Client: The target is an antibiotic biosynthesis monooxygenase from Actinomycetota: MLQDRRSTLMARPGLVIQFKTKPDTAEQFNDILVRALEHVEAEAGTRPWLTLRAEQDPTVFFLVDLFDDEDARNAHLGGAAAELILGTGGDLLAEAPTPVPTTLVAGKAV

The starting binder is this nanobody: DVQLQESGGGLVQAGGSLRLSCAASGSIDSFALVGWWRQAPGKEREFVARIIKGKKTRLADSVKGRFTISIDSAENTLALQMNRLKPEDTAVYYCFAIYLGSYWGQGTQVTVSS

Predicted complex (target, then binder):
Amino acid sequence: MLQDRRSTLMARPGLVIQFKTKPDTAEQFNDILVRALEHVEAEAGTRPWLTLRAEQDPTVFFLVDLFDDEDARNAHLGGAAAELILGTGGDLLAEAPTPVPTTLVAGKAV
Amino acid sequence: DVQLQESGGGLVQAGGSLRLSCAASGSIDSFALVGWWRQAPGKEREFVARIIKGKKTRLADSVKGRFTISIDSAENTLALQMNRLKPEDTAVYYCFAIYLGSYWGQGTQVTVSS
């Protein structure tokens, strides 16, 4: 019982995604990410969800998120936030996005 | 792990048509995104078309009205119908998918002669 629940909590899945926008679309992509937050707030199993913009290259963005379990990660990828980012947001990208599935090693809540 | 395999490339005269196909090892309807990118000689890879969640399609401005992207769920394939082809459409065409990670096919050559 406790061992099974601990194993589930220790195996928290995540995604790390890099985005590279076209030279003149970075602000529009930033706005897309801000808009996507409303959809993510409806996703109980997506927590945290962080979007970050590189300080030395404003066309580069990172998305880092964690999920309660594999079902939550799959649901997020099929959800409205992912659709907005990959769809309308995708039109603003110079490169195909590079999602990397991850497993939580360590973290500190904010 | 997702495997993608393109087919249907070849040599065609300007104004002609080709249909590309991409077979996937996993259920294509479960992918977050499937699409096509292309790379012409001496150029970077560029977006052509994609489908989000098997439903929402988008095409690059340069191919709108000439190309159509679709999924055949029964065959588990992604297709790109290319009509009114122009010499500038000459490129290697790559199938691309997002499931959990990103995956690329090996590419299929399309050559459009004048």

Where do they meet?

Consultant: Numbering runs sequentially along each chain, without an antibody scheme. The binder's CDR2 faces a helical patch, where its Arg50 and Arg58 form salt bridges with target Asp91, and its Lys53 and Lys56 with target Glu83. CDR3 and framework residues Trp37 and Trp104 cover the target's proline-rich stretch from Glu95 to Pro101. All structures and outcomes here are predictions, with no measured affinities behind them.

Client: The first step makes R50Y and S102N in the binder. What happens?

Consultant: Besides its salt bridge, Arg50 hydrogen-bonds to the backbone of target Gly87, while Ser102 rests on target Pro99. The pair is predicted to destabilize the complex greatly. Tyr50 hydrogen-bonds to the target backbone at Leu86 and Gly87, and Asn102 to target Pro97 and Thr98. These bonds may not repay the lost charge pairing with Asp91, though either mutation could be responsible.

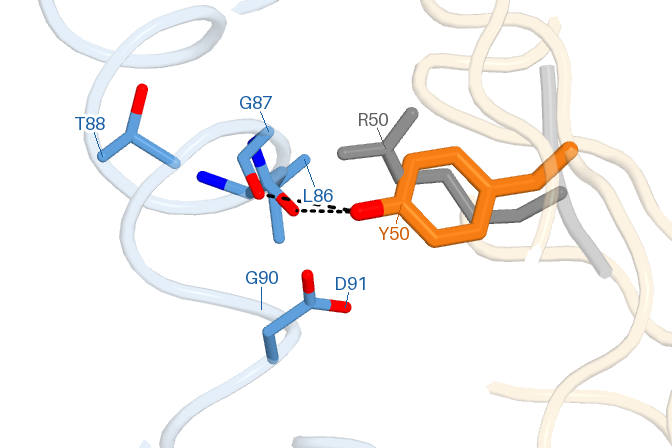
R50Y near target Leu86, Gly87 and Asp91, with the old side chain gray, the new one orange and target residues blue. Only one of the repeated predictions is pictured each time, with dashes for its possible hydrogen bonds; some don't hold up in repeat predictions, and the text doesn't count them.

Client: What about I98F with G101D?

Consultant: Ile98 lies against target Pro99, and Gly101 grazes target Pro99 and Pro101. A large destabilization is predicted. Phe98 reaches target Leu86 and Pro97 as well as Pro99, while Asp101 hardly engages, and binder Ile52 and Ser102 lose packing. The bulky ring or the new charge may shift the loop unfavorably despite the added contacts.

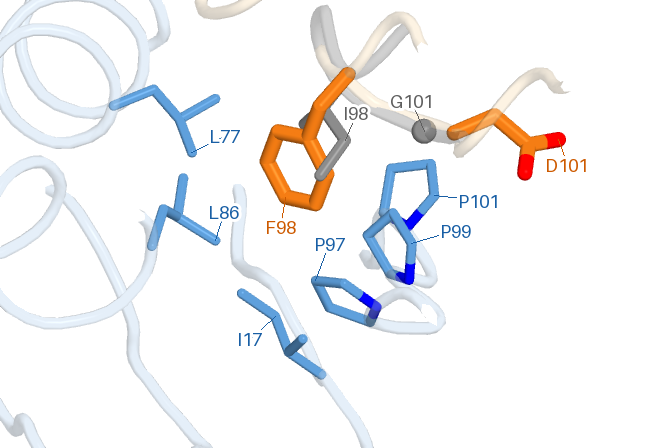
I98F and G101D near target Leu86, Pro97, Pro99 and Pro101.

Client: And I98V alone?

Consultant: This trims a carbon from the side chain on target Pro99, and is predicted to destabilize the complex. Val98 still meets that proline but probably fills the nonpolar space less well.

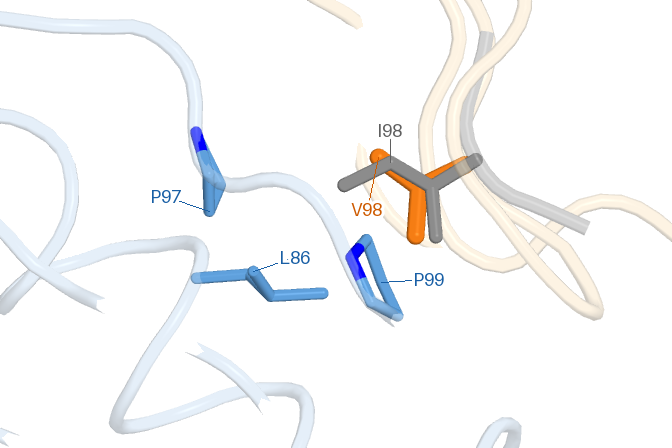
I98V beside target Leu86, Pro97 and Pro99.

Client: What does G54S do?

Consultant: Gly54, in CDR2, has no consistent contact with the target. The mutation is predicted to stabilize the complex, so this design replaces the start as the incumbent, the best so far. Ser54 hydrogen-bonds to target Glu83. A small hydroxyl suits a carboxylate, which plausibly outweighs binder Lys56 losing its packing there.

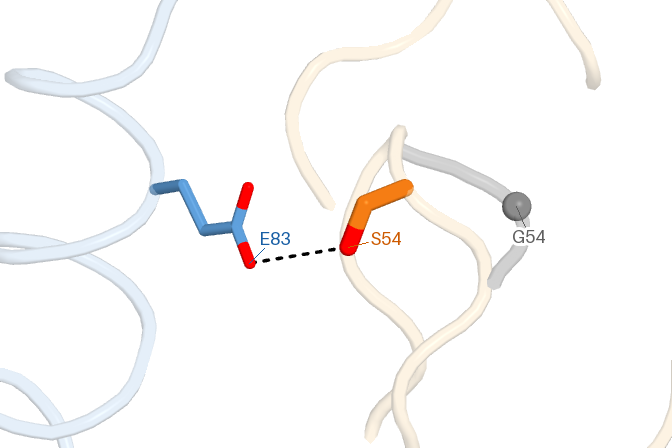
G54S beside target Glu83, with the old binder laid onto the new pose.

Client: Suppose R50Y comes with R58K.

Consultant: Both arginines pair with target Asp91, and Arg50 also bonds to target Gly87. Relative to the incumbent, this step is predicted to destabilize the complex. Lys58 keeps its salt bridge, whereas Tyr50 again bonds to the target backbone and gives up Asp91. Both steps containing R50Y suggest that this charge matters, although neither isolates it.

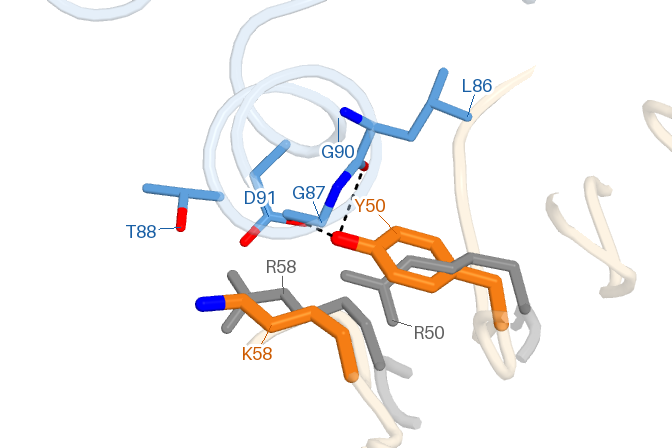
R50Y and R58K near target Leu86, Gly87, Gly90 and Asp91.

Client: How does A32K fare in CDR1?

Consultant: Ala32 only brushes target Leu77 and Leu86. Lysine is predicted to destabilize the complex. It settles against Leu77, while binder Leu100 loses contact with target Arg73. A long, charged side chain probably fits poorly beside these leucines.

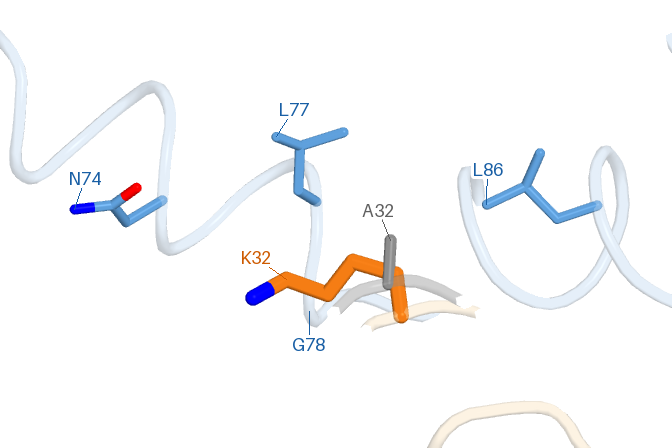
A32K near target Asn74, Leu77, Gly78 and Leu86.

Client: What about I52V in CDR2?

Consultant: Ile52 sits against target Glu83, Leu86 and Gly87. Predicted stability is about the same, and the incumbent stays. Val52 retains only Glu83, and binder Arg50 loses its backbone hydrogen bond. Binder Leu33 and Ile98 now meet target Leu86, which may compensate.

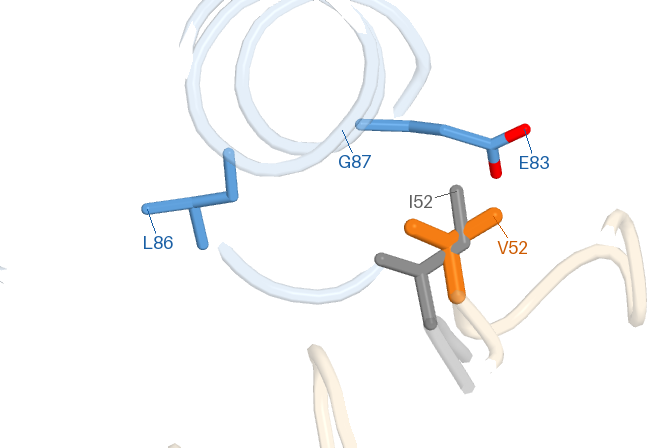
I52V beside target Glu83, Leu86 and Gly87.

Client: And G101S in CDR3?

Consultant: Gly101 makes only glancing contact with target Pro99 and Pro101. The mutation is predicted to leave stability essentially unchanged and is not kept. Ser101 is equally peripheral, which may explain the tolerance, although binder Ser102 slips off Pro99.

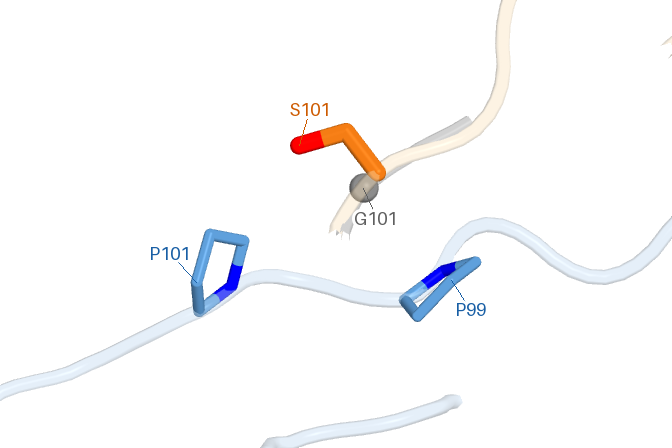
G101S beside target Pro99 and Pro101.

Client: The next step combines K53D and I98N. What follows?

Consultant: In the incumbent, Lys53 lies against target Gly78, and Ile98 against target Pro97 and Pro99. The combination is predicted to destabilize the complex severely. No reliable binding arrangement emerges, so new contacts cannot be described. Aspartate near target Glu83 could be repelled, and asparagine would replace nonpolar packing with a polar group, but their effects cannot be separated.

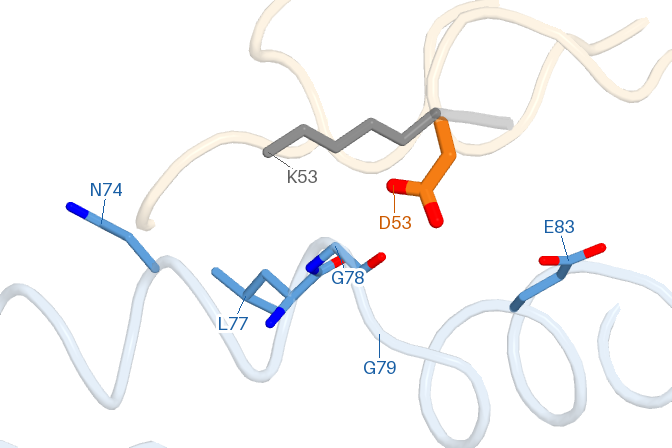
K53D near target Gly78 and Glu83, with the variant laid onto the earlier design's pose.

Client: What happens with Y99N?

Consultant: Tyr99, in CDR3, just skims target Leu77. This mutation is predicted to stabilize the complex and joins G54S in the incumbent. Asn99 skims the same leucine, so the contacts do not explain the gain. Perhaps the loop sits more comfortably without a large, little-used ring.

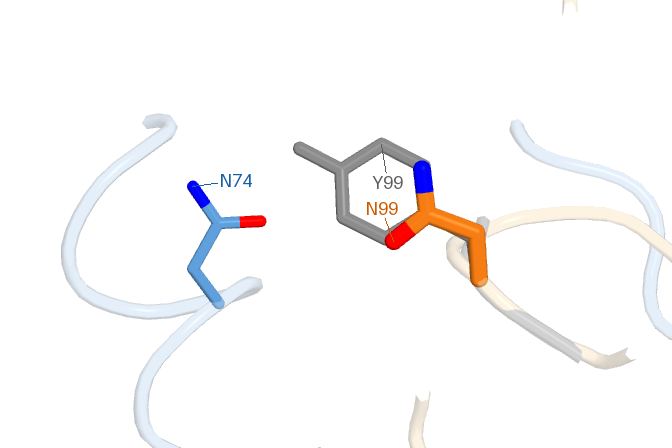
Y99N near target Asn74.

Client: And K53E by itself?

Consultant: Lys53 now touches target Leu77 and Gly78 only lightly. Reversing its charge is predicted to destabilize the complex. Glu53 lies against Gly78, but binder Ser54 loses its hydrogen bond to target Glu83. Repulsion between the acids is a reasonable inference, consistent with the step containing K53D.

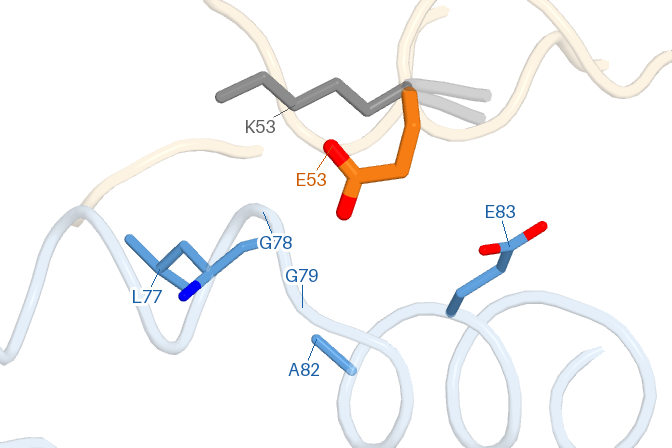
K53E near target Leu77, Gly78 and Glu83.

Client: What does S54N do?

Consultant: Ser54 hydrogen-bonds to target Glu83. With asparagine there, the complex is predicted to be destabilized. Asn54 also bonds to Glu83, so the contacts alone give no reason. The larger amide may need a less favorable geometry to do the same job.

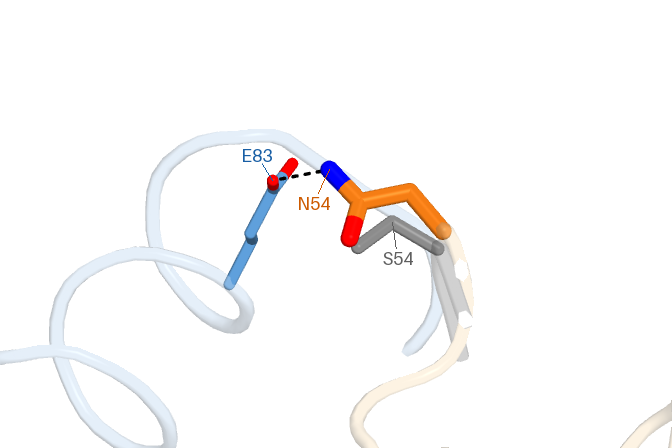
S54N beside target Glu83.

Client: How about L33V with L100V?

Consultant: Leu33, in CDR1, grazes target Leu86, and Leu100, in CDR3, rests on target Arg73 and Pro101. Shortening both is predicted to destabilize the complex. Val33 meets Leu86 more fully and Val100 keeps the old partners, but binder Ile52 loses target Leu86 and Gly87. That loosening on the helix may be the cost, whichever mutation causes it.

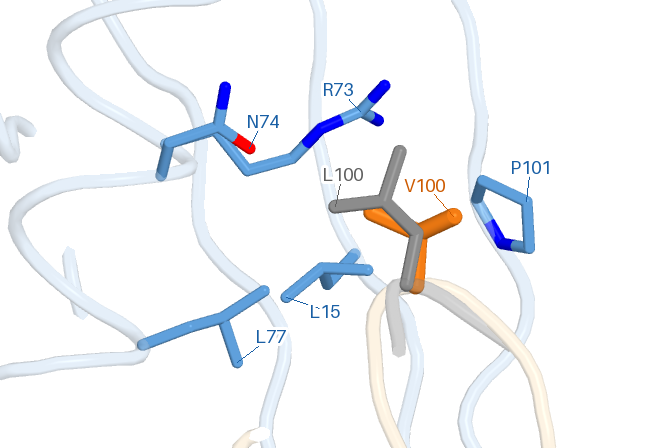
L100V near target Leu15, Arg73, Leu77 and Pro101.

Client: And A32G with L100N?

Consultant: Ala32 is at the fringe of target Leu77 and Leu86, while Leu100 contacts target Arg73 and Pro101. These mutations are predicted to destabilize the complex greatly, and the binder cannot be placed with confidence. Glycine could make CDR1 too flexible, and asparagine may offer too little nonpolar surface to Pro101, but both ideas are conjecture.

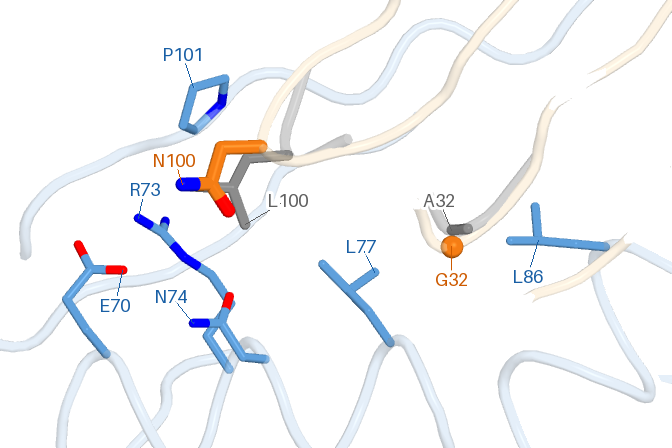
L100N and A32G near target Arg73, Leu77, Leu86 and Pro101.

Client: What comes of I52L with L100E?

Consultant: Ile52 covers target Glu83, Leu86 and Gly87, and Leu100 still meets target Arg73 and Pro101. Together the mutations are predicted to stabilize the complex, and both enter the incumbent. Leu52 keeps the same partners, and binder Ile98 gains packing on target Leu86 and Pro97, though binder Lys56 loses its salt bridge to Glu83. Glu100 retains only Pro101. Its charge might suit nearby Arg73, but no salt bridge appears. A closer nonpolar fit is plausible, and neither mutation can take the credit alone.

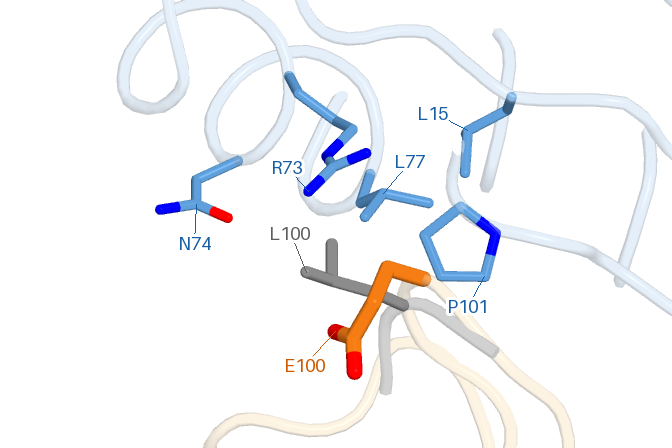
L100E near target Leu15, Arg73, Leu77 and Pro101.

Client: What about N99W?

Consultant: Asn99 lightly brushes target Leu77 and Pro99. Tryptophan is predicted to destabilize the complex strongly. For all its size, Trp99 scarcely reaches Leu77. Since asparagine also outperforms tyrosine, this position seems to disfavor large aromatics, though the contacts do not show why.

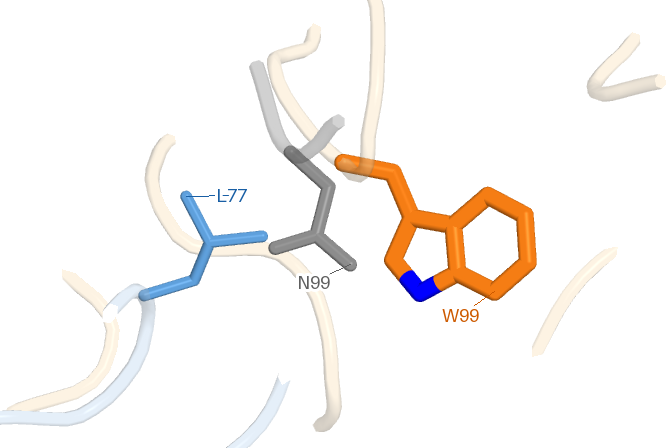
N99W beside target Leu77.

Client: And L33I?

Consultant: In this incumbent, Leu33 sits against target Leu86. The swap is predicted to destabilize the complex. Ile33 only grazes that leucine, and binder Ile98 loses it, although binder Trp37 gains target Ala94. Branching next to the backbone may disturb the packing around Leu86, which would also fit the step containing L33V.

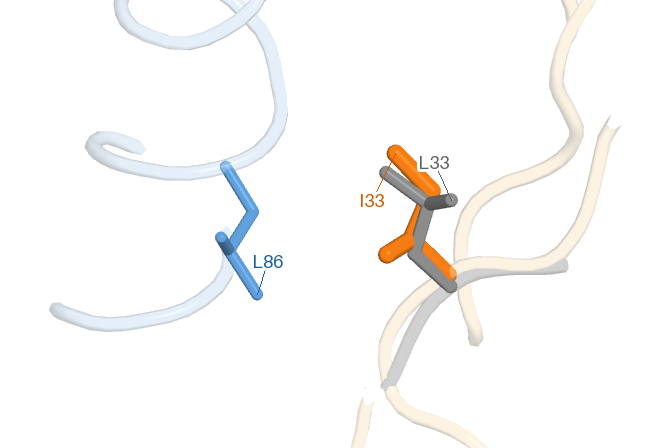
L33I beside target Leu86.

Client: Which design is best overall?

Consultant: The one carrying I52L, G54S, Y99N and L100E. Its interface is modelled with confidence, and its complex is predicted to be far more stable than the starting one. Its sequence is: DVQLQESGGGLVQAGGSLRLSCAASGSIDSFALVGWWRQAPGKEREFVARILKSKKTRLADSVKGRFTISIDSAENTLALQMNRLKPEDTAVYYCFAINEGSYWGQGTQVTVSS

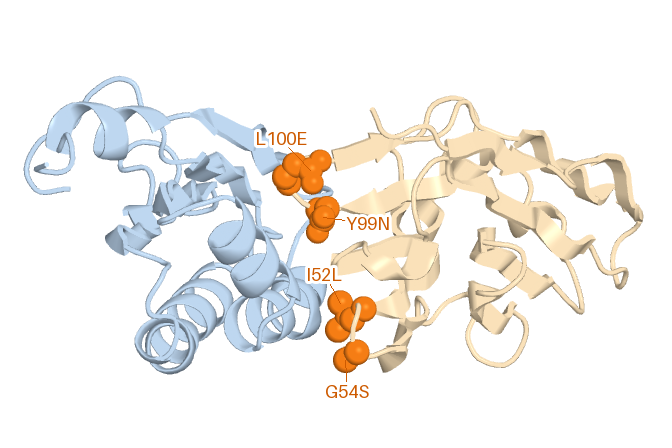
The final complex, with the target pale blue, the binder pale orange and side chains that differ from the start as orange spheres.

Client: So what does this target want from a binder?

Consultant: On the acidic helix, the predictions favor positive charge at binder positions 50 and 58, facing target Asp91, and a small hydrogen-bond donor, Ser54, facing target Glu83. Around target Leu86 they favor aliphatic packing from binder Leu33, Leu52 and Ile98, with some latitude at 52. Along the proline-rich stretch, binder Trp37, Phe96 and Trp104 cover target Ala96, though no step tests them, while binder Ile98, Ser102 and Glu100 meet target Pro97, Pro99 and Pro101, respectively. Leu52 and Glu100 are supported only as a pair.

In the binder, the predictions argue against an acid at 53, lysine at 32, isoleucine at 33, asparagine at 54, valine at 98 and large aromatics at 99. Paired mutations also cast doubt on tyrosine at 50 and on phenylalanine or asparagine at 98. Overall, they favor preserving the charge pairing at target Asp91 and the close fit around target Leu86 over simply adding contacts.